Biochemist: The target is a BppU N-terminal domain-containing protein from Aquimarina.

Target sequence: MKTFKMSANSEVKLNVKISTEALVGTNVKLDSKILKKSSTYNFSTNLGNSTDIVNKKLNVVTNCFVTDENIDPILENAVFKITLKDDENEQSYEGKKLKIDDEFFIVFTVVELVKN

Starting minibinder: SPLFDELKEIVKNNPEDESLRSALKELAEKYGDEVVEIFGNEKLFNESFDEIMKIADDDEDVVAIVIQVFIEFYRSQ

Backbone model:
């Protein structure tokens, strides 16, 4: 399990950065709650204060759509990076890529938010 | 659903990737109609992805193996 160790009483921010020729749609969930939906390639959102979100799991899933092109090199070249940051800590994570069909792949990661 | 109940047991009882993949291939054949239905409908796929994530205890590698085996079955139909 990927983890992010949070400093006490700090606002925790997420940045999602995606480099791909695919069209994208990203869902950010904290446990089962949707916090953000975005169709952009670089966005940020506040996850809340570390005291409120300890032991929750951040789930970031990007749906990637390709039409009229070979999906394999697009999937291979896609870069997905999330960055978690609070007052004292910063860490980046890559996503796992899954080809679903010839026009659709997903990239996703899960990070548990833990007390430092 | 019986598919996801058995998936949960398979994931629990097969910590090694090779045994997991083998058991999942048998599962996909057993519930083949449901697997085809899931991958043919985006809403069902998203709901099933969420359920698979829970069953795998949010283990990205386990989720990837489950979906890859089910995709391989779906495409062979």
């Amino acid at each position: 399990m990927k983890t992010f160790k949070m400093s006490a009483n700090s606002e925790v921010k997420l940045n999602v950065k995606i480099s791909t020729e695919a069209l994208v749609g990203t869902n950010v969930k904290l446990d089962s709650k949707i916090l953000k939906k975005s169709s952009t390639y670089n966005f940020s959102t506040n996850l809340g204060n570390s005291t409120d979100i300890v032991n929750k799991k951040l789930n970031v899933v990007t749906n990637c759509f390709v039409t009229d092109e070979n999906i394999d090199p697009i999937l291979e070249n896609a870069v997905f990076k999330i960055t978690l940051k609070d007052d004292e800590n910063e860490q980046s994570y890559e996503g796992k890529k899954l080809k679903i069909d010839d026009e659709f792949f997903i990239v996703f990661t899960v990070v548990e938010l833990v007390k430092n | 659903s019986p598919l996801f109940d058995e998936l949960k047991e398979i994931v629990k009882n097969n910590p090694e990737d090779e045994s997991l993949r083998s058991a999942l291939k048998e599962l996909a054949e057993k519930y083949g109609d449901e697997v085809v239905e899931i991958f043919g409908n985006e809403k069902l796929f998203n709901e099933s992805f969420d359920e698979i994530m829970k069953i795998a205890d949010d283990d990205e590698d386990v989720v990837a193996i489950v979906i890859q085996v089910f995709i391989e079955f779906y495409r062979s139909q």

Every structure and binding outcome we discuss is computed rather than measured.

The first mutant changes binder Val63 to Ile, Ile71 to Leu and Arg75 to Ser. Val63 touches target Phe108 and Ile71 touches target Ile100, while Arg75 hydrogen-bonds to the Ile100 backbone near the target's like-charged Lys99. I need a binder at least as good as the parent. Does this clear that bar?

Structural biologist: No, it is predicted to fall short. It has no reliable placement on the target, and I cannot separate the three mutations' effects. The starting design remains the parent.

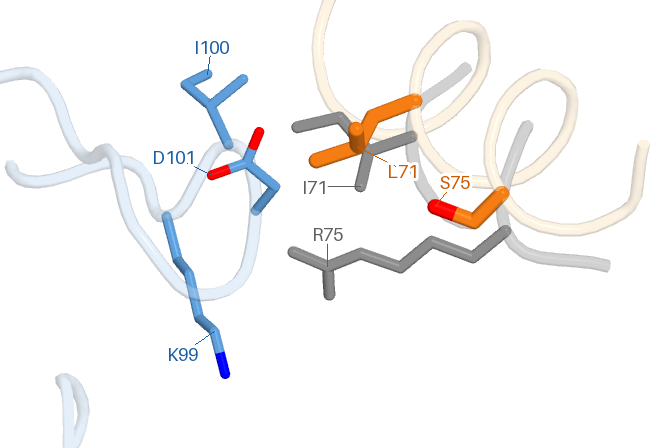
Binder Arg75 to Ser and Ile71 to Leu near target Lys99, Ile100 and Asp101, with old side chains gray, new ones orange and target residues blue. The close-ups each come from a single predicted structure, whose polar contacts are dashed; the text counts only contacts that most of the models share.

Biochemist: Binder Glu42, in helix 4, only grazes target Phe65. Would Glu42 to Leu make a stronger or weaker candidate?

Structural biologist: Stronger, the predictions suggest. Leu42 rests against target Phe65 and Phe104, whose aromatic rings probably suit a hydrocarbon side chain better than a carboxylate. This becomes the parent.

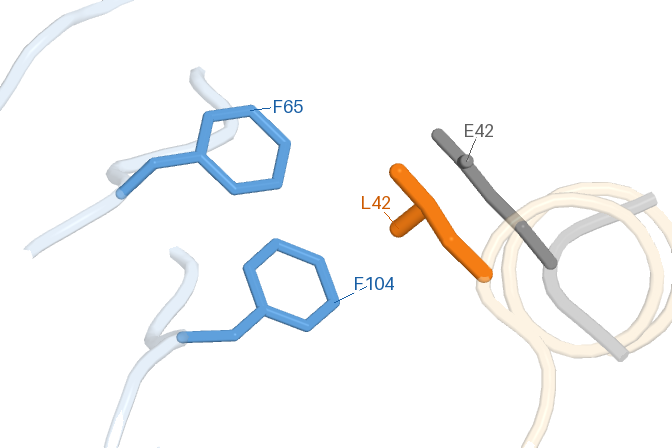
Binder Glu42 to Leu beside target Phe65 and Phe104.

Biochemist: Binder Phe39 touches target Ile100, and binder Gln68 touches target Leu98. Binder Glu60 forms a salt bridge with target Lys2, contacts Phe108, Thr109 and Val110, and hydrogen-bonds to the Val110 backbone. How do Phe39 to Ser, Glu60 to Trp and Gln68 to Ser together affect the bound state?

Structural biologist: It is predicted to be greatly destabilised, with no dependable binding arrangement. Losing either hydrophobic contact or the glutamate's polar interactions could contribute.

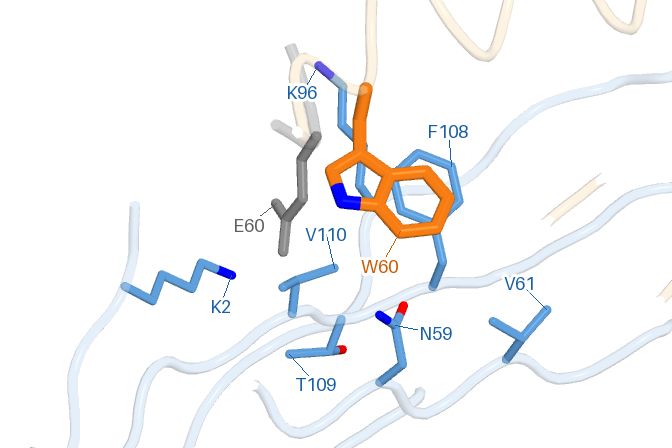
Binder Glu60 to Trp near target Lys2, Lys96, Phe108, Thr109 and Val110.

Biochemist: Binder Phe45, in helix 4, sits against target Ile100, Phe104 and Ile106. Characterise the effect of Phe45 to Tyr.

Structural biologist: Unfavourable: predicted binding suffers. The new contacts are uncertain, but the added hydroxyl may be costly to bury in such a nonpolar patch.

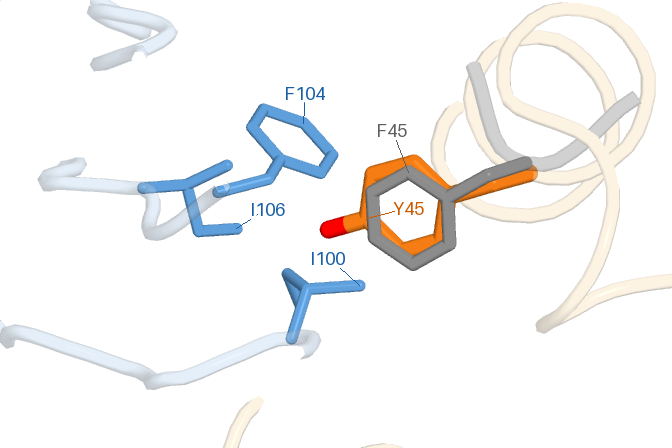
Binder Phe45 to Tyr with target Ile100, Phe104 and Ile106.

Biochemist: Binder Glu60, in helix 5, pairs with target Lys2 and the Val110 backbone. Is Glu60 to Arg at least as good as the parent?

Structural biologist: No, it is predicted to fall far short, and no convincing complex emerges. Reversing the charge probably replaces attraction to target Lys2 with repulsion.

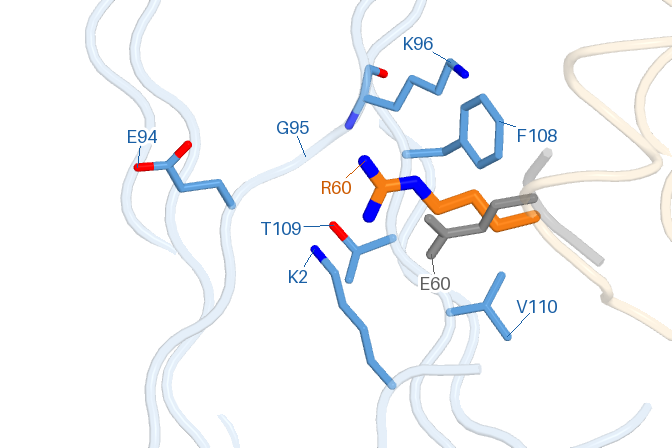
Binder Glu60 to Arg near target Lys2, Glu94, Lys96, Phe108 and Val110.

Biochemist: Would Glu60 to His, replacing that same salt-bridging residue, be a stronger or weaker candidate?

Structural biologist: Much weaker in the predictions, again without a trustworthy placement. Histidine is mostly neutral, so avoiding a positive charge seems insufficient. The site probably needs glutamate's negative charge and hydrogen-bonding geometry.

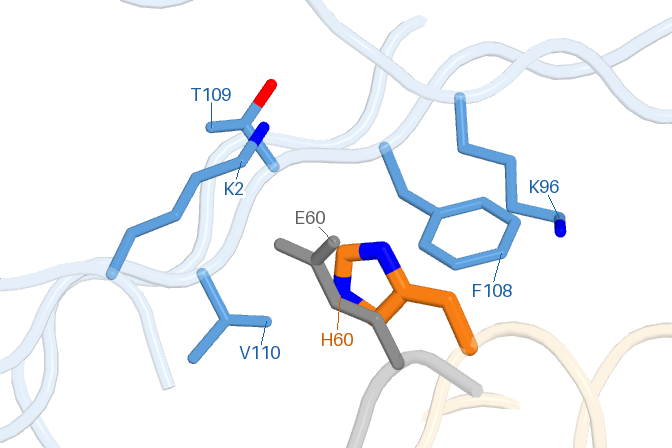
Binder Glu60 to His near target Lys2, Lys96, Phe108, Thr109 and Val110.

Biochemist: Binder Val63, in helix 5, lies against target Phe108. What does Val63 to Ile alone do to the bound state?

Structural biologist: The modelled bound state is destabilised. Ile63 still meets Phe108, so the contacts do not explain the decline.

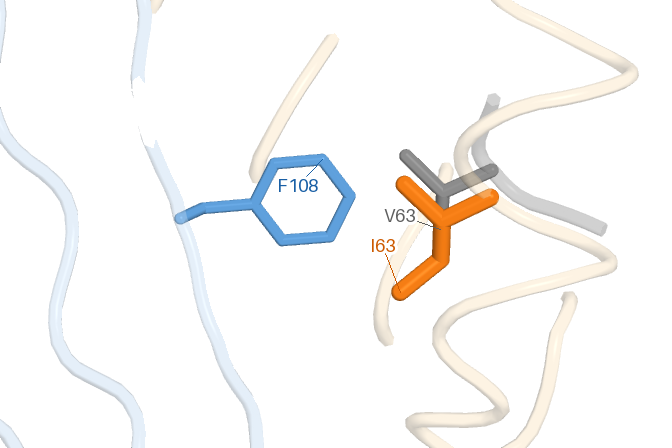
Binder Val63 to Ile beside target Phe108.

Biochemist: Further along that helix, binder Ile71 touches target Ile100. What is the effect of Ile71 to Leu alone?

Structural biologist: Neutral: predicted binding is essentially unaltered. Leu71 keeps the Ile100 contact, plausibly because its size and hydrophobicity are similar. The parent retains Ile71.

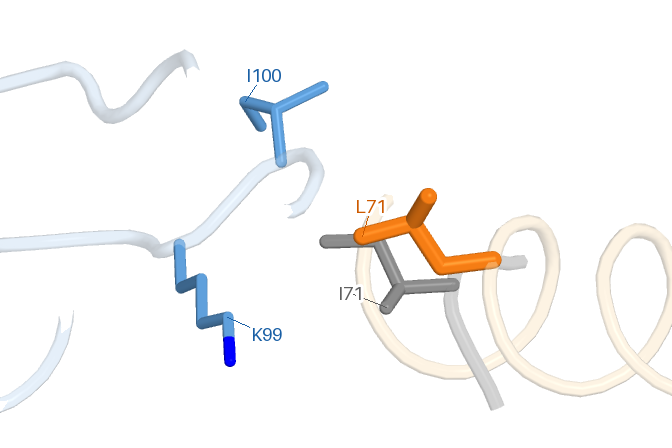
Binder Ile71 to Leu with target Lys99 and Ile100.

Biochemist: Binder Asp50, in helix 4, forms a salt bridge with target Lys29. Does Asp50 to Tyr meet the parent's standard?

Structural biologist: Yes, it roughly matches it in the predictions. Tyr50 lies against target Lys29 and Val61, while a backbone hydrogen bond between binder Asp57 and target Lys57 disappears. The new packing may offset the lost polar interactions. The parent keeps Asp50.

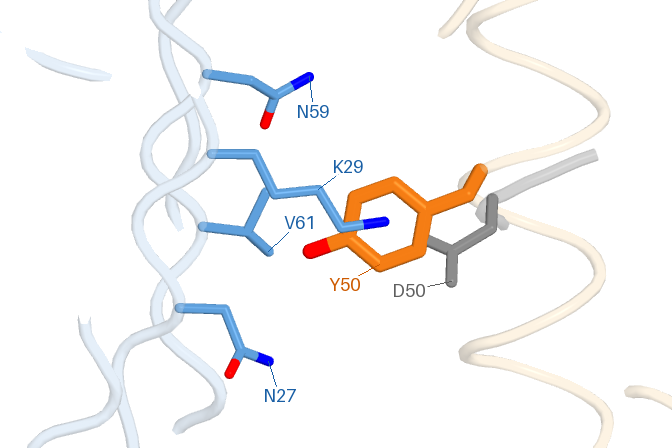
Binder Asp50 to Tyr near target Asn27, Lys29, Asn59 and Val61.

Biochemist: Binder Leu42 contacts target Phe65 and Phe104. Is Leu42 to Gly a stronger or weaker candidate?

Structural biologist: Weaker, by prediction. Gly42 makes no consistent target contact. Removing the side chain probably uncovers the aromatic patch, and glycine may also loosen the helix. Leu42 stays.

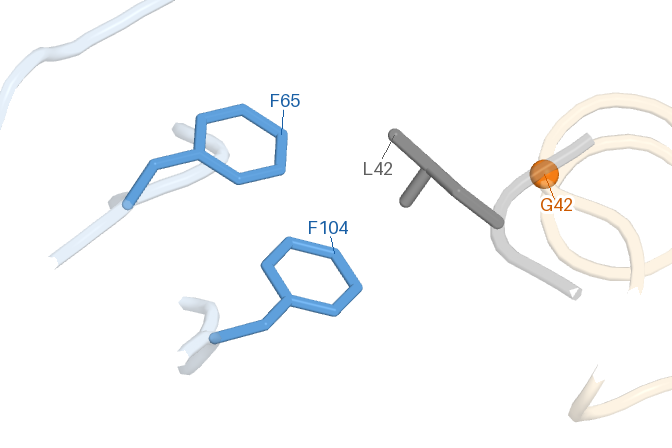
Binder Leu42 to Gly beside target Phe65 and Phe104.

Biochemist: Binder Asp58, in a loop, rests against target Lys57 and forms a salt bridge with it. How does Asp58 to Tyr affect the bound state?

Structural biologist: The computed bound state is stabilised. Tyr58 contacts target Asp31, Lys57 and Val110. The ring's broader packing apparently outweighs losing both the salt bridge and binder Asp57's backbone hydrogen bond to Lys57. This mutant, carrying Leu42 and Tyr58, becomes the parent.

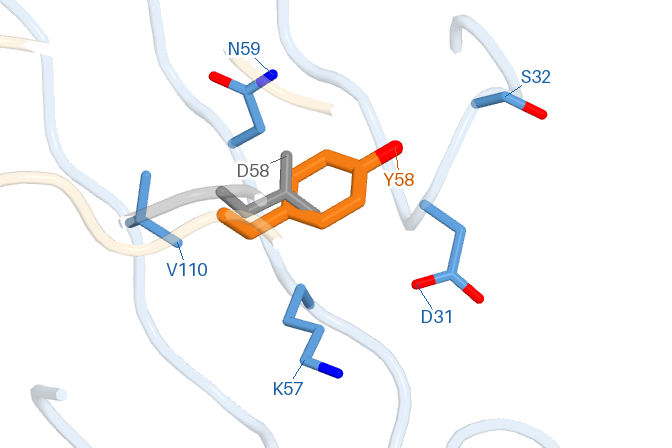
Binder Asp58 to Tyr near target Asp31, Ser32, Lys57, Asn59 and Val110.

Biochemist: In this parent, binder Val63 still touches target Phe108. Characterise Val63 to Ile here.

Structural biologist: Neutral: predicted binding is about the same. Ile63 keeps that contact, while binder Met53 shifts from target Phe108 and Val110 to Asn59. The extra bulk's effect seems to depend on context, but it helps in neither parent. Val63 stays.

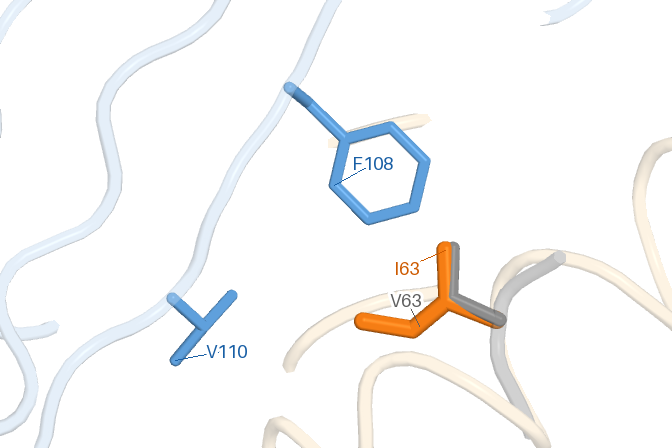
Binder Val63 to Ile with target Phe108 and Val110.

Biochemist: Binder Met53, in helix 4, leans on target Phe108 and Val110. Does Met53 to Lys at least equal the parent?

Structural biologist: No, it is expected to fall short. Lys53 instead touches and hydrogen-bonds to target Asn59, and binder Glu60 loses its packing against target Val110. The hydrogen bond probably cannot repay the lost hydrophobic contact.

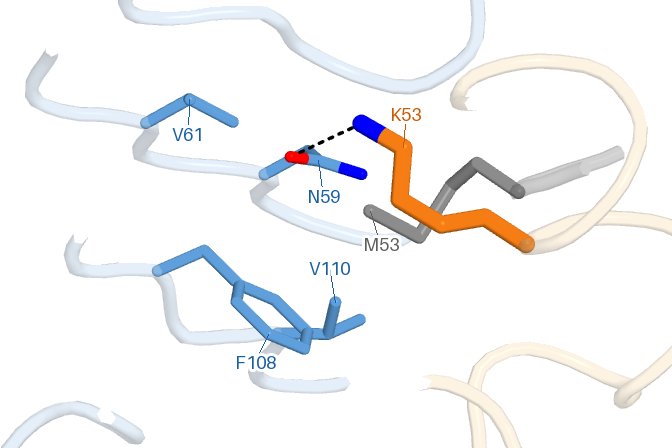
Binder Met53 to Lys near target Asn59, Val61, Phe108 and Val110.

Biochemist: Binder Phe4, in helix 1, has no persistent target contact, binder Asn46 brushes target Asn63, and binder Ile67 touches target Leu98. Do Phe4 to Tyr, Asn46 to Asp and Ile67 to Val make a stronger or weaker candidate?

Structural biologist: Neither; it seems equivalent in the predictions. Tyr4 still does not engage the target, Asp46 hydrogen-bonds to Asn63, and Val67 retains the Leu98 contact. The effects may be small or may cancel. The parent is unchanged.

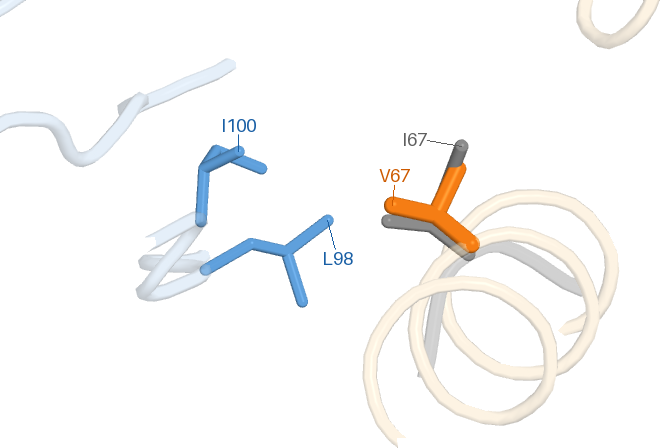
Binder Ile67 to Val beside target Leu98 and Ile100.

Biochemist: The binder's loop residue Asp57 only skims target Met1 and Lys57. What is the impact of Asp57 to Glu on the bound state?

Structural biologist: It is predicted to be essentially unaltered. Glu57 just brushes Met1, and lengthening a peripheral side chain without changing its charge probably matters little. Asp57 stays.

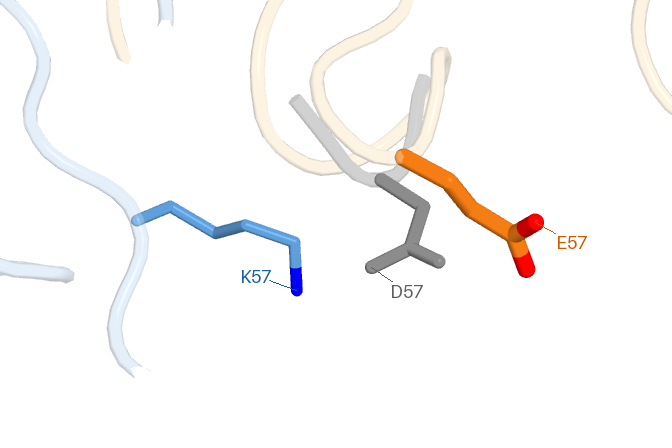
Binder Asp57 to Glu near target Lys57.

Biochemist: Now take binder Asn46 to Asp, Ile67 to Val and Ile71 to Ala. The asparagine grazes target Asn63, and the isoleucines touch target Leu98 and Ile100, respectively. What is their combined effect?

Structural biologist: Favourable: predicted binding improves greatly, making this the parent. Asp46 hydrogen-bonds to Asn63, while Val67 and Ala71 keep their partners. Binder Tyr74 now lies against target Asp101, and binder Arg75 against Ile100 and Asp101, although binder Gln68 leaves target Leu98.

The smaller alanine may let helix 5 settle closer, which would fit the similarly sized leucine changing little. The other two mutations give no gain alongside Phe4 to Tyr, but Ala71 never appears alone, so the credit belongs to the combination.

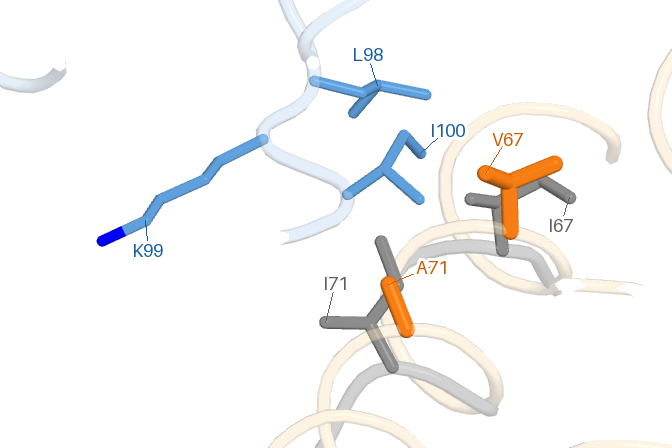
Binder Ile67 to Val and Ile71 to Ala with target Leu98, Lys99 and Ile100.

Biochemist: Binder Met53 now contacts target Asn59, Phe108 and Val110. Does Met53 to Ile clear the bar this parent sets?

Structural biologist: No, its predicted binding falls short. Ile53 only grazes Asn59 and Val110. Binder Leu42 loses target Phe65, and binder Phe45 loses target Ile100 and Phe104. Meanwhile, binder Lys43 gains contact with Phe65 and Phe104 and a backbone hydrogen bond to target Asn63. The shorter, branched side chain may change how helix 4 sits.

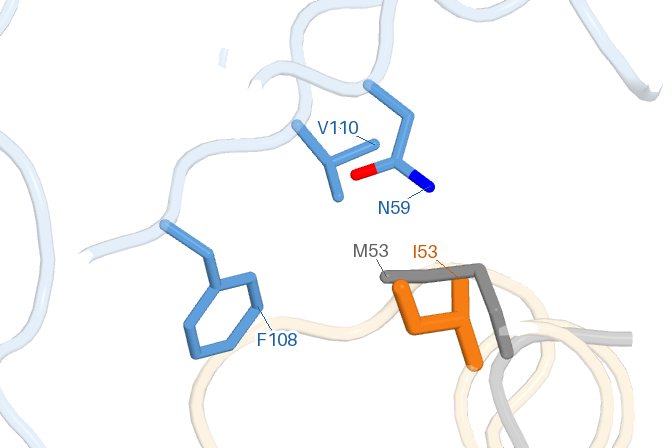
Binder Met53 to Ile near target Asn59, Phe108 and Val110.

Biochemist: Which design is best overall?

Structural biologist: The one carrying Glu42 to Leu, Asn46 to Asp, Asp58 to Tyr, Ile67 to Val and Ile71 to Ala. It is predicted to be far better than the start, with a confidently modelled interface.

Its sequence: SPLFDELKEIVKNNPEDESLRSALKELAEKYGDEVVEIFGNLKLFDESFDEIMKIADYDEDVVAIVVQVFAEFYRSQ

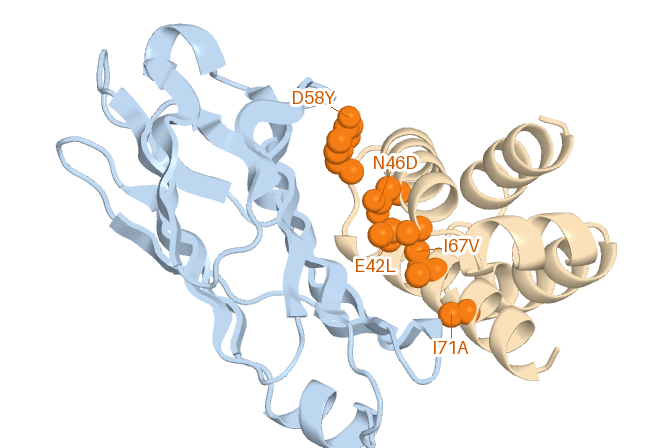
The final complex, with the target pale blue, the binder pale orange and side chains that differ from the start as orange spheres.

Biochemist: What does this target want from a binder?

Structural biologist: The predictions favour hydrophobic coverage of its strands, mainly from binder helices 4 and 5. Binder Leu42 and Phe45 cover the patch formed by target Phe65, Ile100, Phe104 and Ile106, helped by binder Phe39. Binder Phe49, Val63, Ala64 and the long, flexible Met53 gather around target Phe108. They also favour an aromatic Tyr58 in the binder's loop, and compact Val67 and Ala71 together with hydrogen-bonding Asp46.

Among polar residues, binder Glu60 has the clearest support, pairing with target Lys2 and hydrogen-bonding to Thr109 and the Val110 backbone. Binder Asp50 and Asp61 pair with target Lys29 and Lys96, although position 50 tolerates tyrosine.

In the binder, the predictions argue against glutamate or glycine at 42, an added hydroxyl at 45, lysine or isoleucine at 53 and, depending on context, isoleucine at 63. Above all, they argue against replacing Glu60.